The target is a bacteriocin immunity protein from Ligilactobacillus.

Target sequence: MEEKITENEIVRESYNFILDSSITDNERKAFINFKNSLGVGTEFSSALLDLSGDLRQIAVKNISKHVGLTPNVSEFYQKIVNYGQIKLNWARGLASYGMLF

Starting nanobody (VHH), numbered sequentially along its chain: DVQLVESGGGLVQAGGSLRLSCAASGFTSDDDDSYWGRQAPGKGREWVSGIDYDGSFIYYASSVKGRFTISRDNAKNTLYLQMNNLKPEDTALYYCATILATTDEDEPVKKYWGQGTQVTVSS

Folding the sequences together gives this model.
Amino acid sequence: MEEKITENEIVRESYNFILDSSITDNERKAFINFKNSLGVGTEFSSALLDLSGDLRQIAVKNISKHVGLTPNVSEFYQKIVNYGQIKLNWARGLASYGMLF
Amino acid sequence: DVQLVESGGGLVQAGGSLRLSCAASGFTSDDDDSYWGRQAPGKGREWVSGIDYDGSFIYYASSVKGRFTISRDNAKNTLYLQMNNLKPEDTALYYCATILATTDEDEPVKKYWGQGTQVTVSS
Repeated sequence: MEEKITENEIVRESYNFILDSSITDNERKAFINFKNSLGVGTEFSSALLDLSGDLRQIAVKNISKHVGLTPNVSEFYQKIVNYGQIKLNWARGLASYGMLF
Repeated sequence: DVQLVESGGGLVQAGGSLRLSCAASGFTSDDDDSYWGRQAPGKGREWVSGIDYDGSFIYYASSVKGRFTISRDNAKNTLYLQMNNLKPEDTALYYCATILATTDEDEPVKKYWGQGTQVTVSS
């Protein structure tokens, strides 16, 4: 099994980001929205997809300003995208990421 | 002008209990989300617990679950953290925060932080 971030670690790191003074307010809002989605019972994979989409949009918007995501948030983003791809491949029963490339 | 003031910290023996309070002045909102965080010297801030305005959504860090209880009294604009079975690793500056996501693109969140109250747990 490849070592990877767990659901509990994703939640913990996301909630730490809400209180992290070093991230941007757009990033903080994305993490608050993630927390609120889980609070109203949104399924974890759906909430995580929304979080990853929000962070992607922030990154795209920031390209014109040459800023990007805050480094710690960027590192976290890569972990949750990788987590989502692994879970998707597993759920489909696909050996398929090796097949795709 | 919103101010958050924590109280109830102190020195306590391991296994003991403390109750922290966070009094808000200036204003309150029925969509305030409130949080307790902590920071040990030389470390980053750690999220401890959160509660929404009506108390329907409560979260705890795994390290404190079952030992700490967050609550709020909206009539008094006060947030509480009951801390039981305290351990030396709980030693930190504890602070409350009120953080609100907005729909305003120019101000995506509003943030208010307390200055903190020290909790020291001796073995």

All structures and binding effects described here are computed predictions, not measurements.

## Design 1: Ala97

Changing alanine 97 to tryptophan in the binder's CDR3 causes a large loss of predicted affinity. Ala97 only grazes target Leu19, and with tryptophan there the complex cannot be modeled reliably. The indole may be too large for a space that holds a methyl group. The starting design remains the incumbent, the best so far.

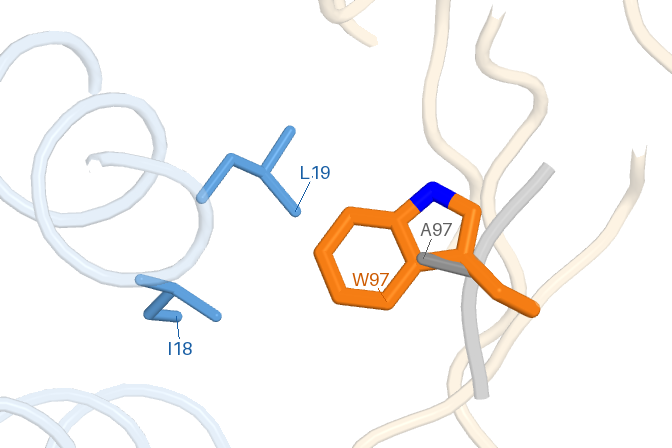
Alanine 97 to tryptophan beside target Ile18 and Leu19, with the old side chain gray, the new one orange and target residues blue. Only one of the repeated predictions is pictured each time, with dashes for its possible hydrogen bonds; the text counts only contacts that most of the models share.

## Design 2: Leu100

If CDR3 is altered from leucine 100 to tyrosine, binding is expected to improve. Leu100 has no consistent contact with the target, whereas Tyr100 just reaches target Ile32. The ring may cover a little nonpolar surface, but so light a contact hardly explains the gain. This design becomes the incumbent.

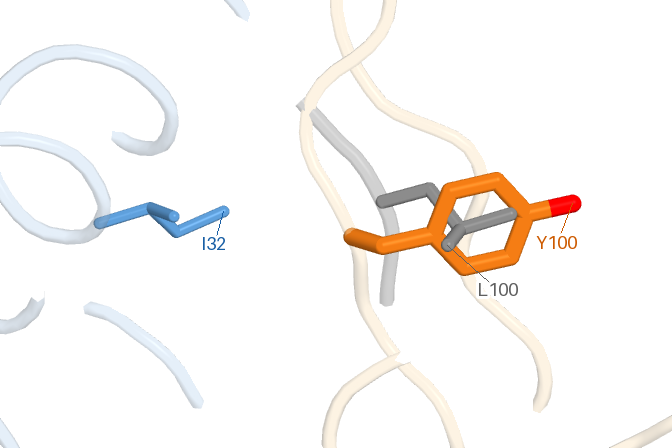
Leucine 100 to tyrosine, with target Ile32.

## Design 3: Asp33

With aspartate 33 to isoleucine in CDR1, the binder is predicted to bind worse. Asp33 forms a salt bridge with target Lys35, which isoleucine trades for packing against target Ile18 and Lys35. The binder shifts, bringing its Asp52 against target Lys35 and its Ala101 against Ile32. Meanwhile its Tyr35 leaves target Ile18, and its framework Trp47 loses both packing with target Tyr15 and a backbone hydrogen bond to Asn16. The new packing apparently does not repay these losses, and the incumbent stands.

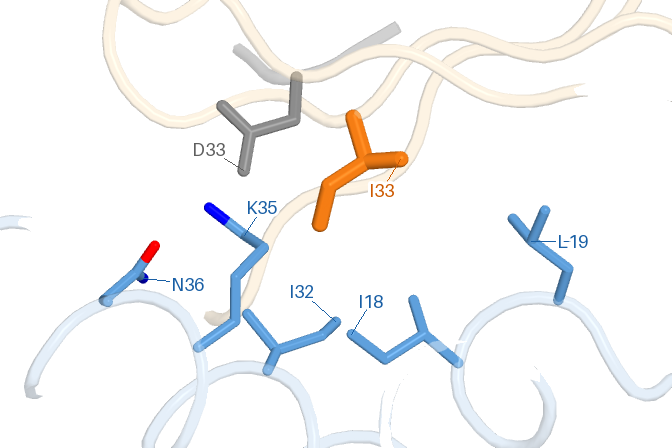
Aspartate 33 to isoleucine, with target Ile18, Leu19, Ile32, Lys35 and Asn36.

## Design 4: Thr103 and Lys111

The modeled complex suggests that threonine 103 to aspartate with lysine 111 to glutamate, both in CDR3, loosens binding. Either residue at 103 only brushes target Lys29. Binder Lys111 lies against the target's oppositely charged Asp25 and Arg28, forming a salt bridge with the aspartate. Glutamate pairs with Arg28 instead, but puts negative charge beside Asp25. That repulsion may contribute, although this design does not separate the replacements. Neither is kept.

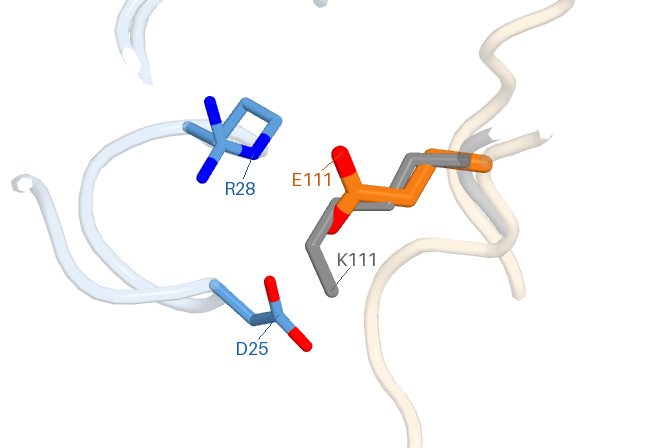
Lysine 111 to glutamate, with target Asp25 and Arg28.

## Design 5: Lys111

As a result of lysine 111 to glutamate alone, predicted affinity falls steeply. The salt bridge from lysine to target Asp25 is removed, and no dependable pose emerges. Charge reversal is thus unfavorable by itself; the contacts do not explain why it costs less alongside binder Asp103. The incumbent is retained.

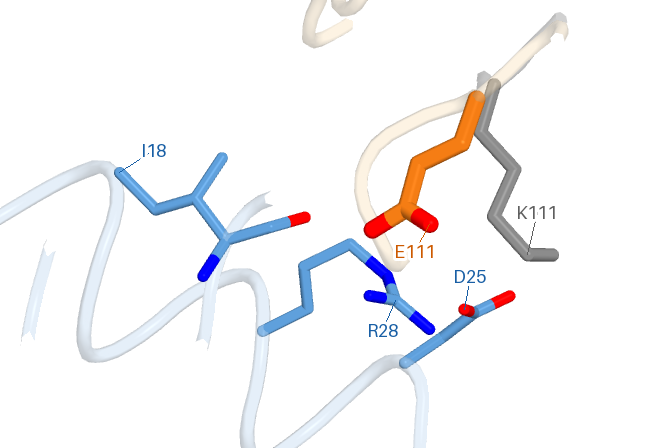
Lysine 111 to glutamate, laid onto the incumbent's pose, with target Ile18, Asp25 and Arg28.

## Design 6: Val109

If CDR3 takes valine 109 to tyrosine, binding is expected to suffer. Valine rests against Asp25, Arg28, Lys29 and Ile32 along a target helix, while tyrosine keeps only Lys29 and Ile32. Binder Ala101 and Thr102 lose their hold on target Lys29, and binder Lys111 no longer packs against target Asp25. New contacts from binder Phe57 to target Val40 and binder Tyr59 to target Gly39 seem not to compensate. The rigid ring probably fits this surface poorly, and valine stays.

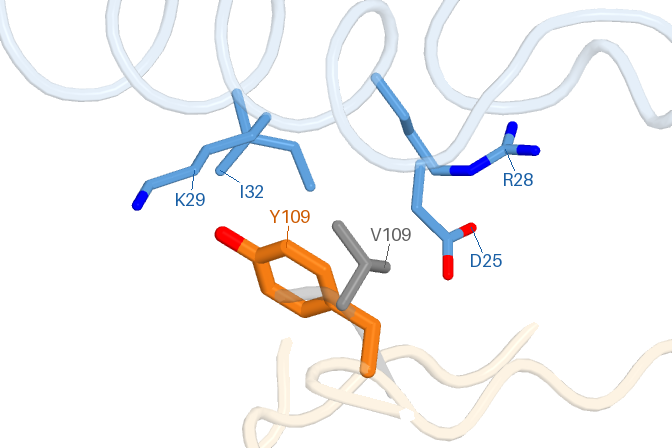
Valine 109 to tyrosine, with target Asp25, Arg28, Lys29 and Ile32.

## Design 7: Asp33 and Lys111

With aspartate 33 to isoleucine and lysine 111 to arginine in place, computed binding is weaker. Arginine preserves the salt bridge to target Asp25, but lacks lysine's packing and sits near the like charge of target Arg28. Ile33 again exchanges a salt bridge for packing against target Ile18 and Lys35. The pose shifts with the same gains and losses as in design 3, plus a contact between binder Asp31 and target Asn36. Arginine evidently does not rescue the isoleucine, and the incumbent holds.

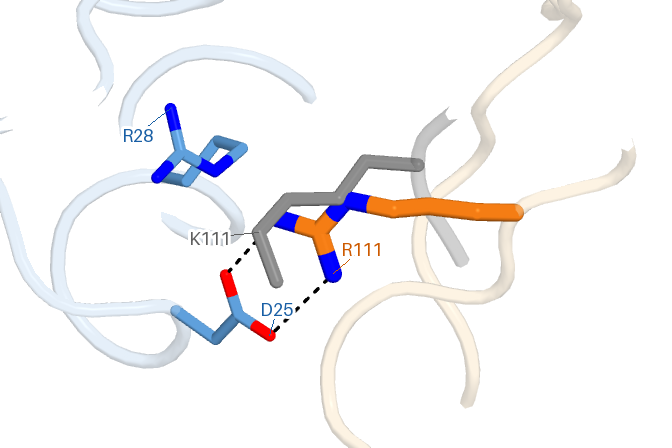
Lysine 111 to arginine in design 7, with target Asp25 and Arg28.

## Design 8: Thr103 and Lys111

Modeling suggests that threonine 103 to serine with lysine 111 to arginine weakens binding. Serine, like threonine, only skims target Lys29. Arginine here retains both the packing against target Asp25 and Arg28 and the salt bridge to Asp25. Its broad, positive guanidinium group may be awkward beside Arg28, but the loss cannot be assigned to either replacement alone. Both are set aside.

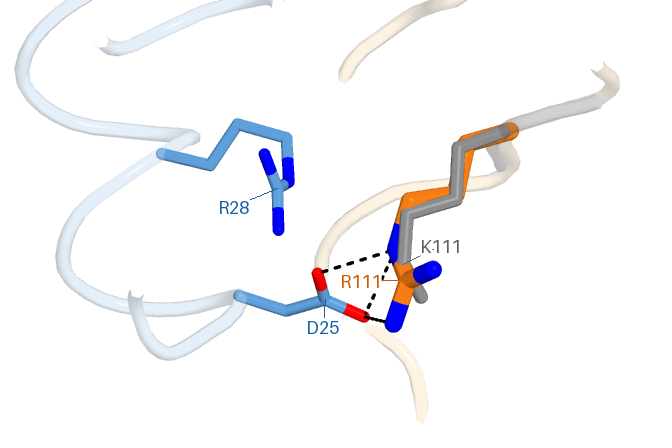
Lysine 111 to arginine in design 8, with target Asp25 and Arg28.

## Design 9: Phe57

On changing phenylalanine 57 to tryptophan in CDR2, predicted affinity is about the same. The larger ring keeps the contact with target Gly39 and extends to Lys35. Binder Trp47 gains packing against target Ile18 and Lys35, while binder Tyr35 gains a hydrogen bond to Lys35 but leaves Ile18. Added contacts need not bring a net benefit, and the incumbent is unchanged.

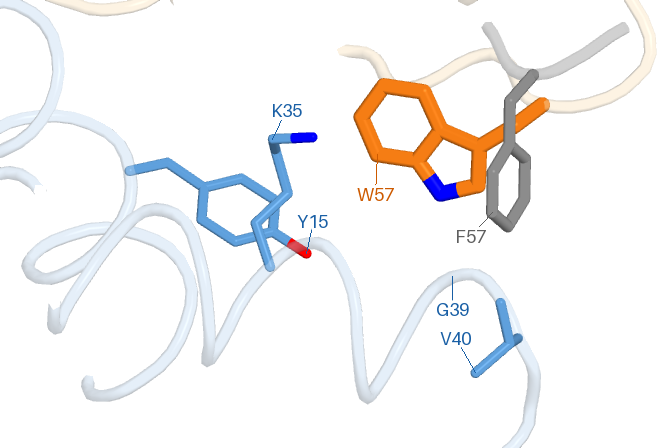
Phenylalanine 57 to tryptophan, with target Tyr15, Lys35, Gly39 and Val40.

## Design 10: Tyr35

If CDR1 is changed from tyrosine 35 to arginine, binding is expected to be severely compromised. The tyrosine lies against target Ile18, Leu19 and Lys35, whereas the arginine design cannot be placed with confidence. A positive charge probably suits neither the two hydrophobic side chains nor the neighboring lysine. Tyr35 is retained.

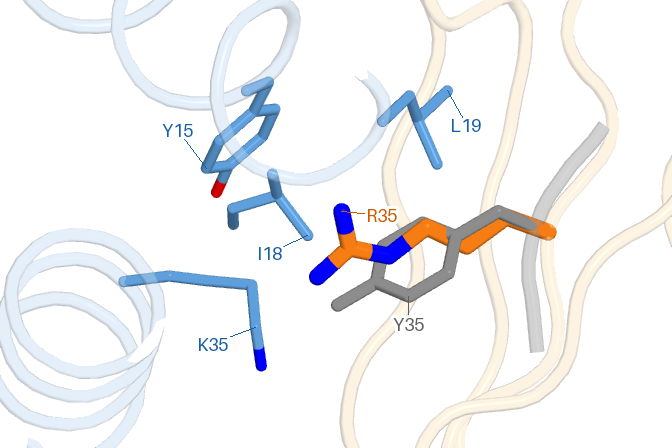
Tyrosine 35 to arginine, laid onto the incumbent's pose, with target Tyr15, Ile18, Leu19 and Lys35.

## Design 11: Ala97 and Thr102

With alanine 97 to leucine and threonine 102 to tryptophan in CDR3, the binder is predicted to bind far worse. In the incumbent, Ala97 lightly touches target Leu19, and Thr102 makes a backbone hydrogen bond to target Lys29. The bulkier pair gives no trustworthy complex. Crowding at 97 would agree with design 1, though Trp102 may also be responsible. Neither replacement carries forward.

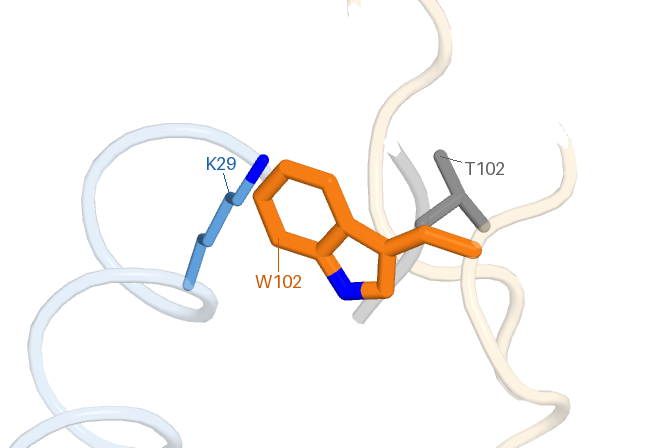
Threonine 102 to tryptophan, laid onto the incumbent's pose, with target Lys29.

## Design 12: Tyr59 and Val109

The modeled complex suggests that tyrosine 59 to glutamine in CDR2, with valine 109 to leucine in CDR3, tightens binding. Both positions keep their target partners: Tyr15 for Gln59, and Asp25, Arg28, Lys29 and Ile32 for Leu109. Binder Tyr35 gains target Tyr15, while binder Ala101 and Thr102 release target Lys29. Leucine may fill the helical surface more fully than valine, but the contacts do not show which replacement helps. Both pass into the new incumbent.

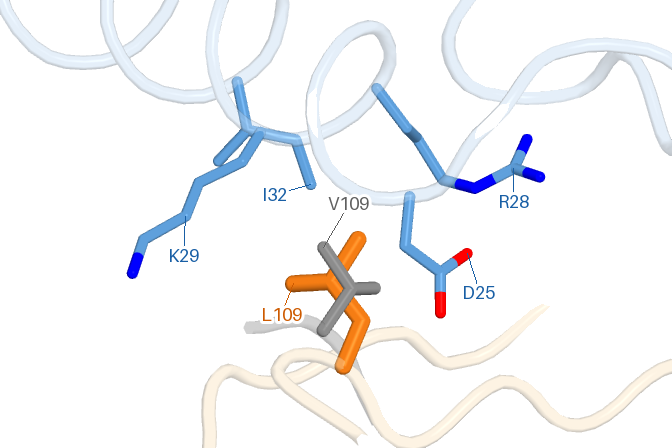
Valine 109 to leucine, with target Asp25, Arg28, Lys29 and Ile32.

## Design 13: Phe57

As a result of phenylalanine 57 to methionine, predicted affinity rises. In the incumbent, Phe57 now meets target Lys35, Leu38 and Gly39; methionine lies against Asn36 and Gly39. Binder Gln59 gains hydrogen bonds to target Tyr15 and the backbone of Lys35, although binder Tyr35 loses target Tyr15 and binder Trp47 loses packing with target Arg12 and Asn16. The slender, flexible methionine may let the glutamine settle where it can form those bonds. This design becomes the incumbent.

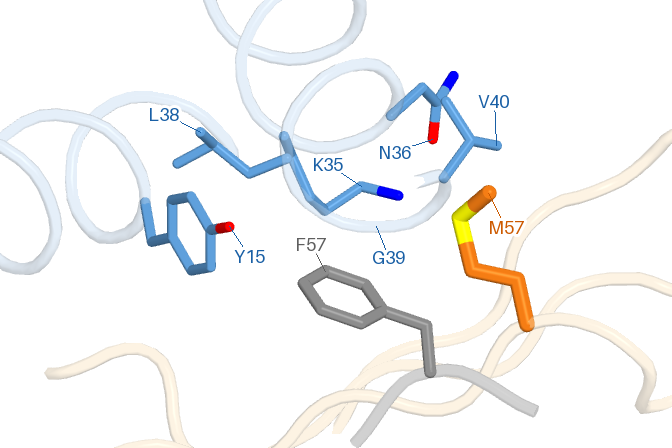
Phenylalanine 57 to methionine, with target Tyr15, Lys35, Asn36, Leu38, Gly39 and Val40.

## Design 14: Tyr35

If the replacement is tyrosine 35 to phenylalanine, binding is expected to be much poorer. Tyr35 covers target Ile18, Leu19 and Lys35, but with phenylalanine the binder moves and the ring finds no lasting partner. Only the hydroxyl is removed, which implies that it matters. The contacts do not reveal why, since the incumbent shows no hydrogen bond from it to the target. Tyrosine stays.

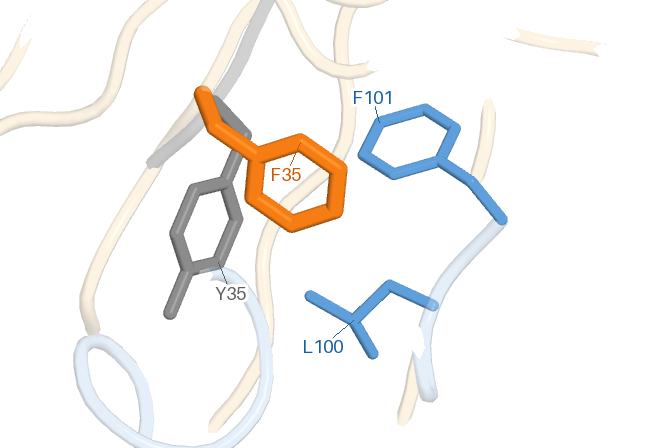
Tyrosine 35 to phenylalanine, with the incumbent laid onto the new pose beside target Leu100 and Phe101.

## Design 15: Leu109

With leucine 109 to phenylalanine in place, computed binding is far weaker. Leucine sits against target Asp25, Arg28 and Lys29, whereas phenylalanine yields no reliable arrangement. Together with the earlier tyrosine, this suggests that the site accepts a branched aliphatic side chain more readily than a flat ring. The incumbent stands.

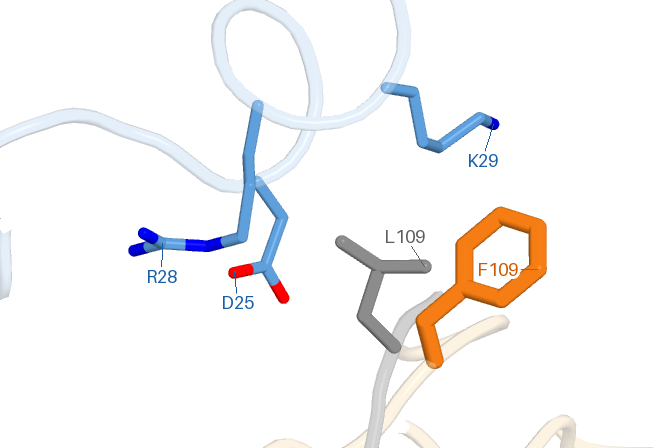
Leucine 109 to phenylalanine, laid onto the incumbent's pose, with target Asp25, Arg28 and Lys29.

## Design 16: Asp33

Modeling suggests that aspartate 33 to serine loosens binding greatly. In this incumbent, Asp33 makes only glancing contact with target Ile32, Lys35 and Asn36, yet serine leaves the pose uncertain. Those contacts do not account for so large a loss. Aspartate may shape CDR1 or attract Lys35 at a distance, and either role would also fit the isoleucine result. The replacement is not kept.

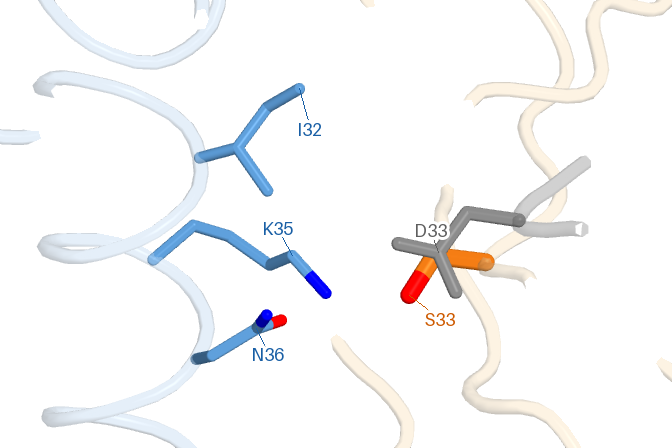
Aspartate 33 to serine, with target Ile32, Lys35 and Asn36.

## The resulting binder

Design 13 is the best overall and is predicted to bind far better than the start. It carries leucine 100 to tyrosine, tyrosine 59 to glutamine, valine 109 to leucine and phenylalanine 57 to methionine.

Final sequence: DVQLVESGGGLVQAGGSLRLSCAASGFTSDDDDSYWGRQAPGKGREWVSGIDYDGSMIQYASSVKGRFTISRDNAKNTLYLQMNNLKPEDTALYYCATIYATTDEDEPLKKYWGQGTQVTVSS

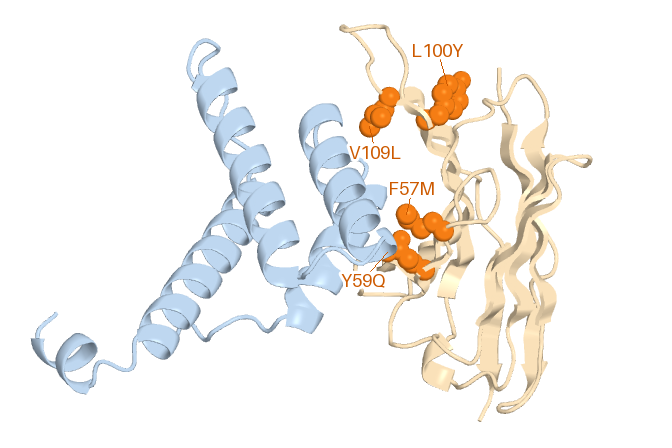
The final complex, with the target pale blue, the binder pale orange and side chains that differ from the start as orange spheres.

## What the predictions favor

The final interface is confidently modeled and lies on the target's helices. Around target Tyr15, Ile18 and Leu19, the predictions favor aromatic cover from the binder: specifically tyrosine at 35, alongside Trp47, which is never varied and also makes a backbone hydrogen bond to target Asn16. In CDR2 they favor flexible Met57 against target Asn36 and Gly39, paired with Gln59 hydrogen bonding to target Tyr15 and the Lys35 backbone. In CDR3, Pro108 rests on target Asp25, and the preferred residues are an aliphatic one at 109, lying along target Asp25, Arg28 and Lys29, and lysine at 111, paired with Asp25. Binder Asp33 and Tyr100 are also favored despite little direct contact.

The predictions argue against bulk at binder position 97, aromatic rings at 109, negative charge at 111, and the loss of Asp33 or Tyr35. Arginine at 111, seen only alongside other replacements, shows no advantage over lysine.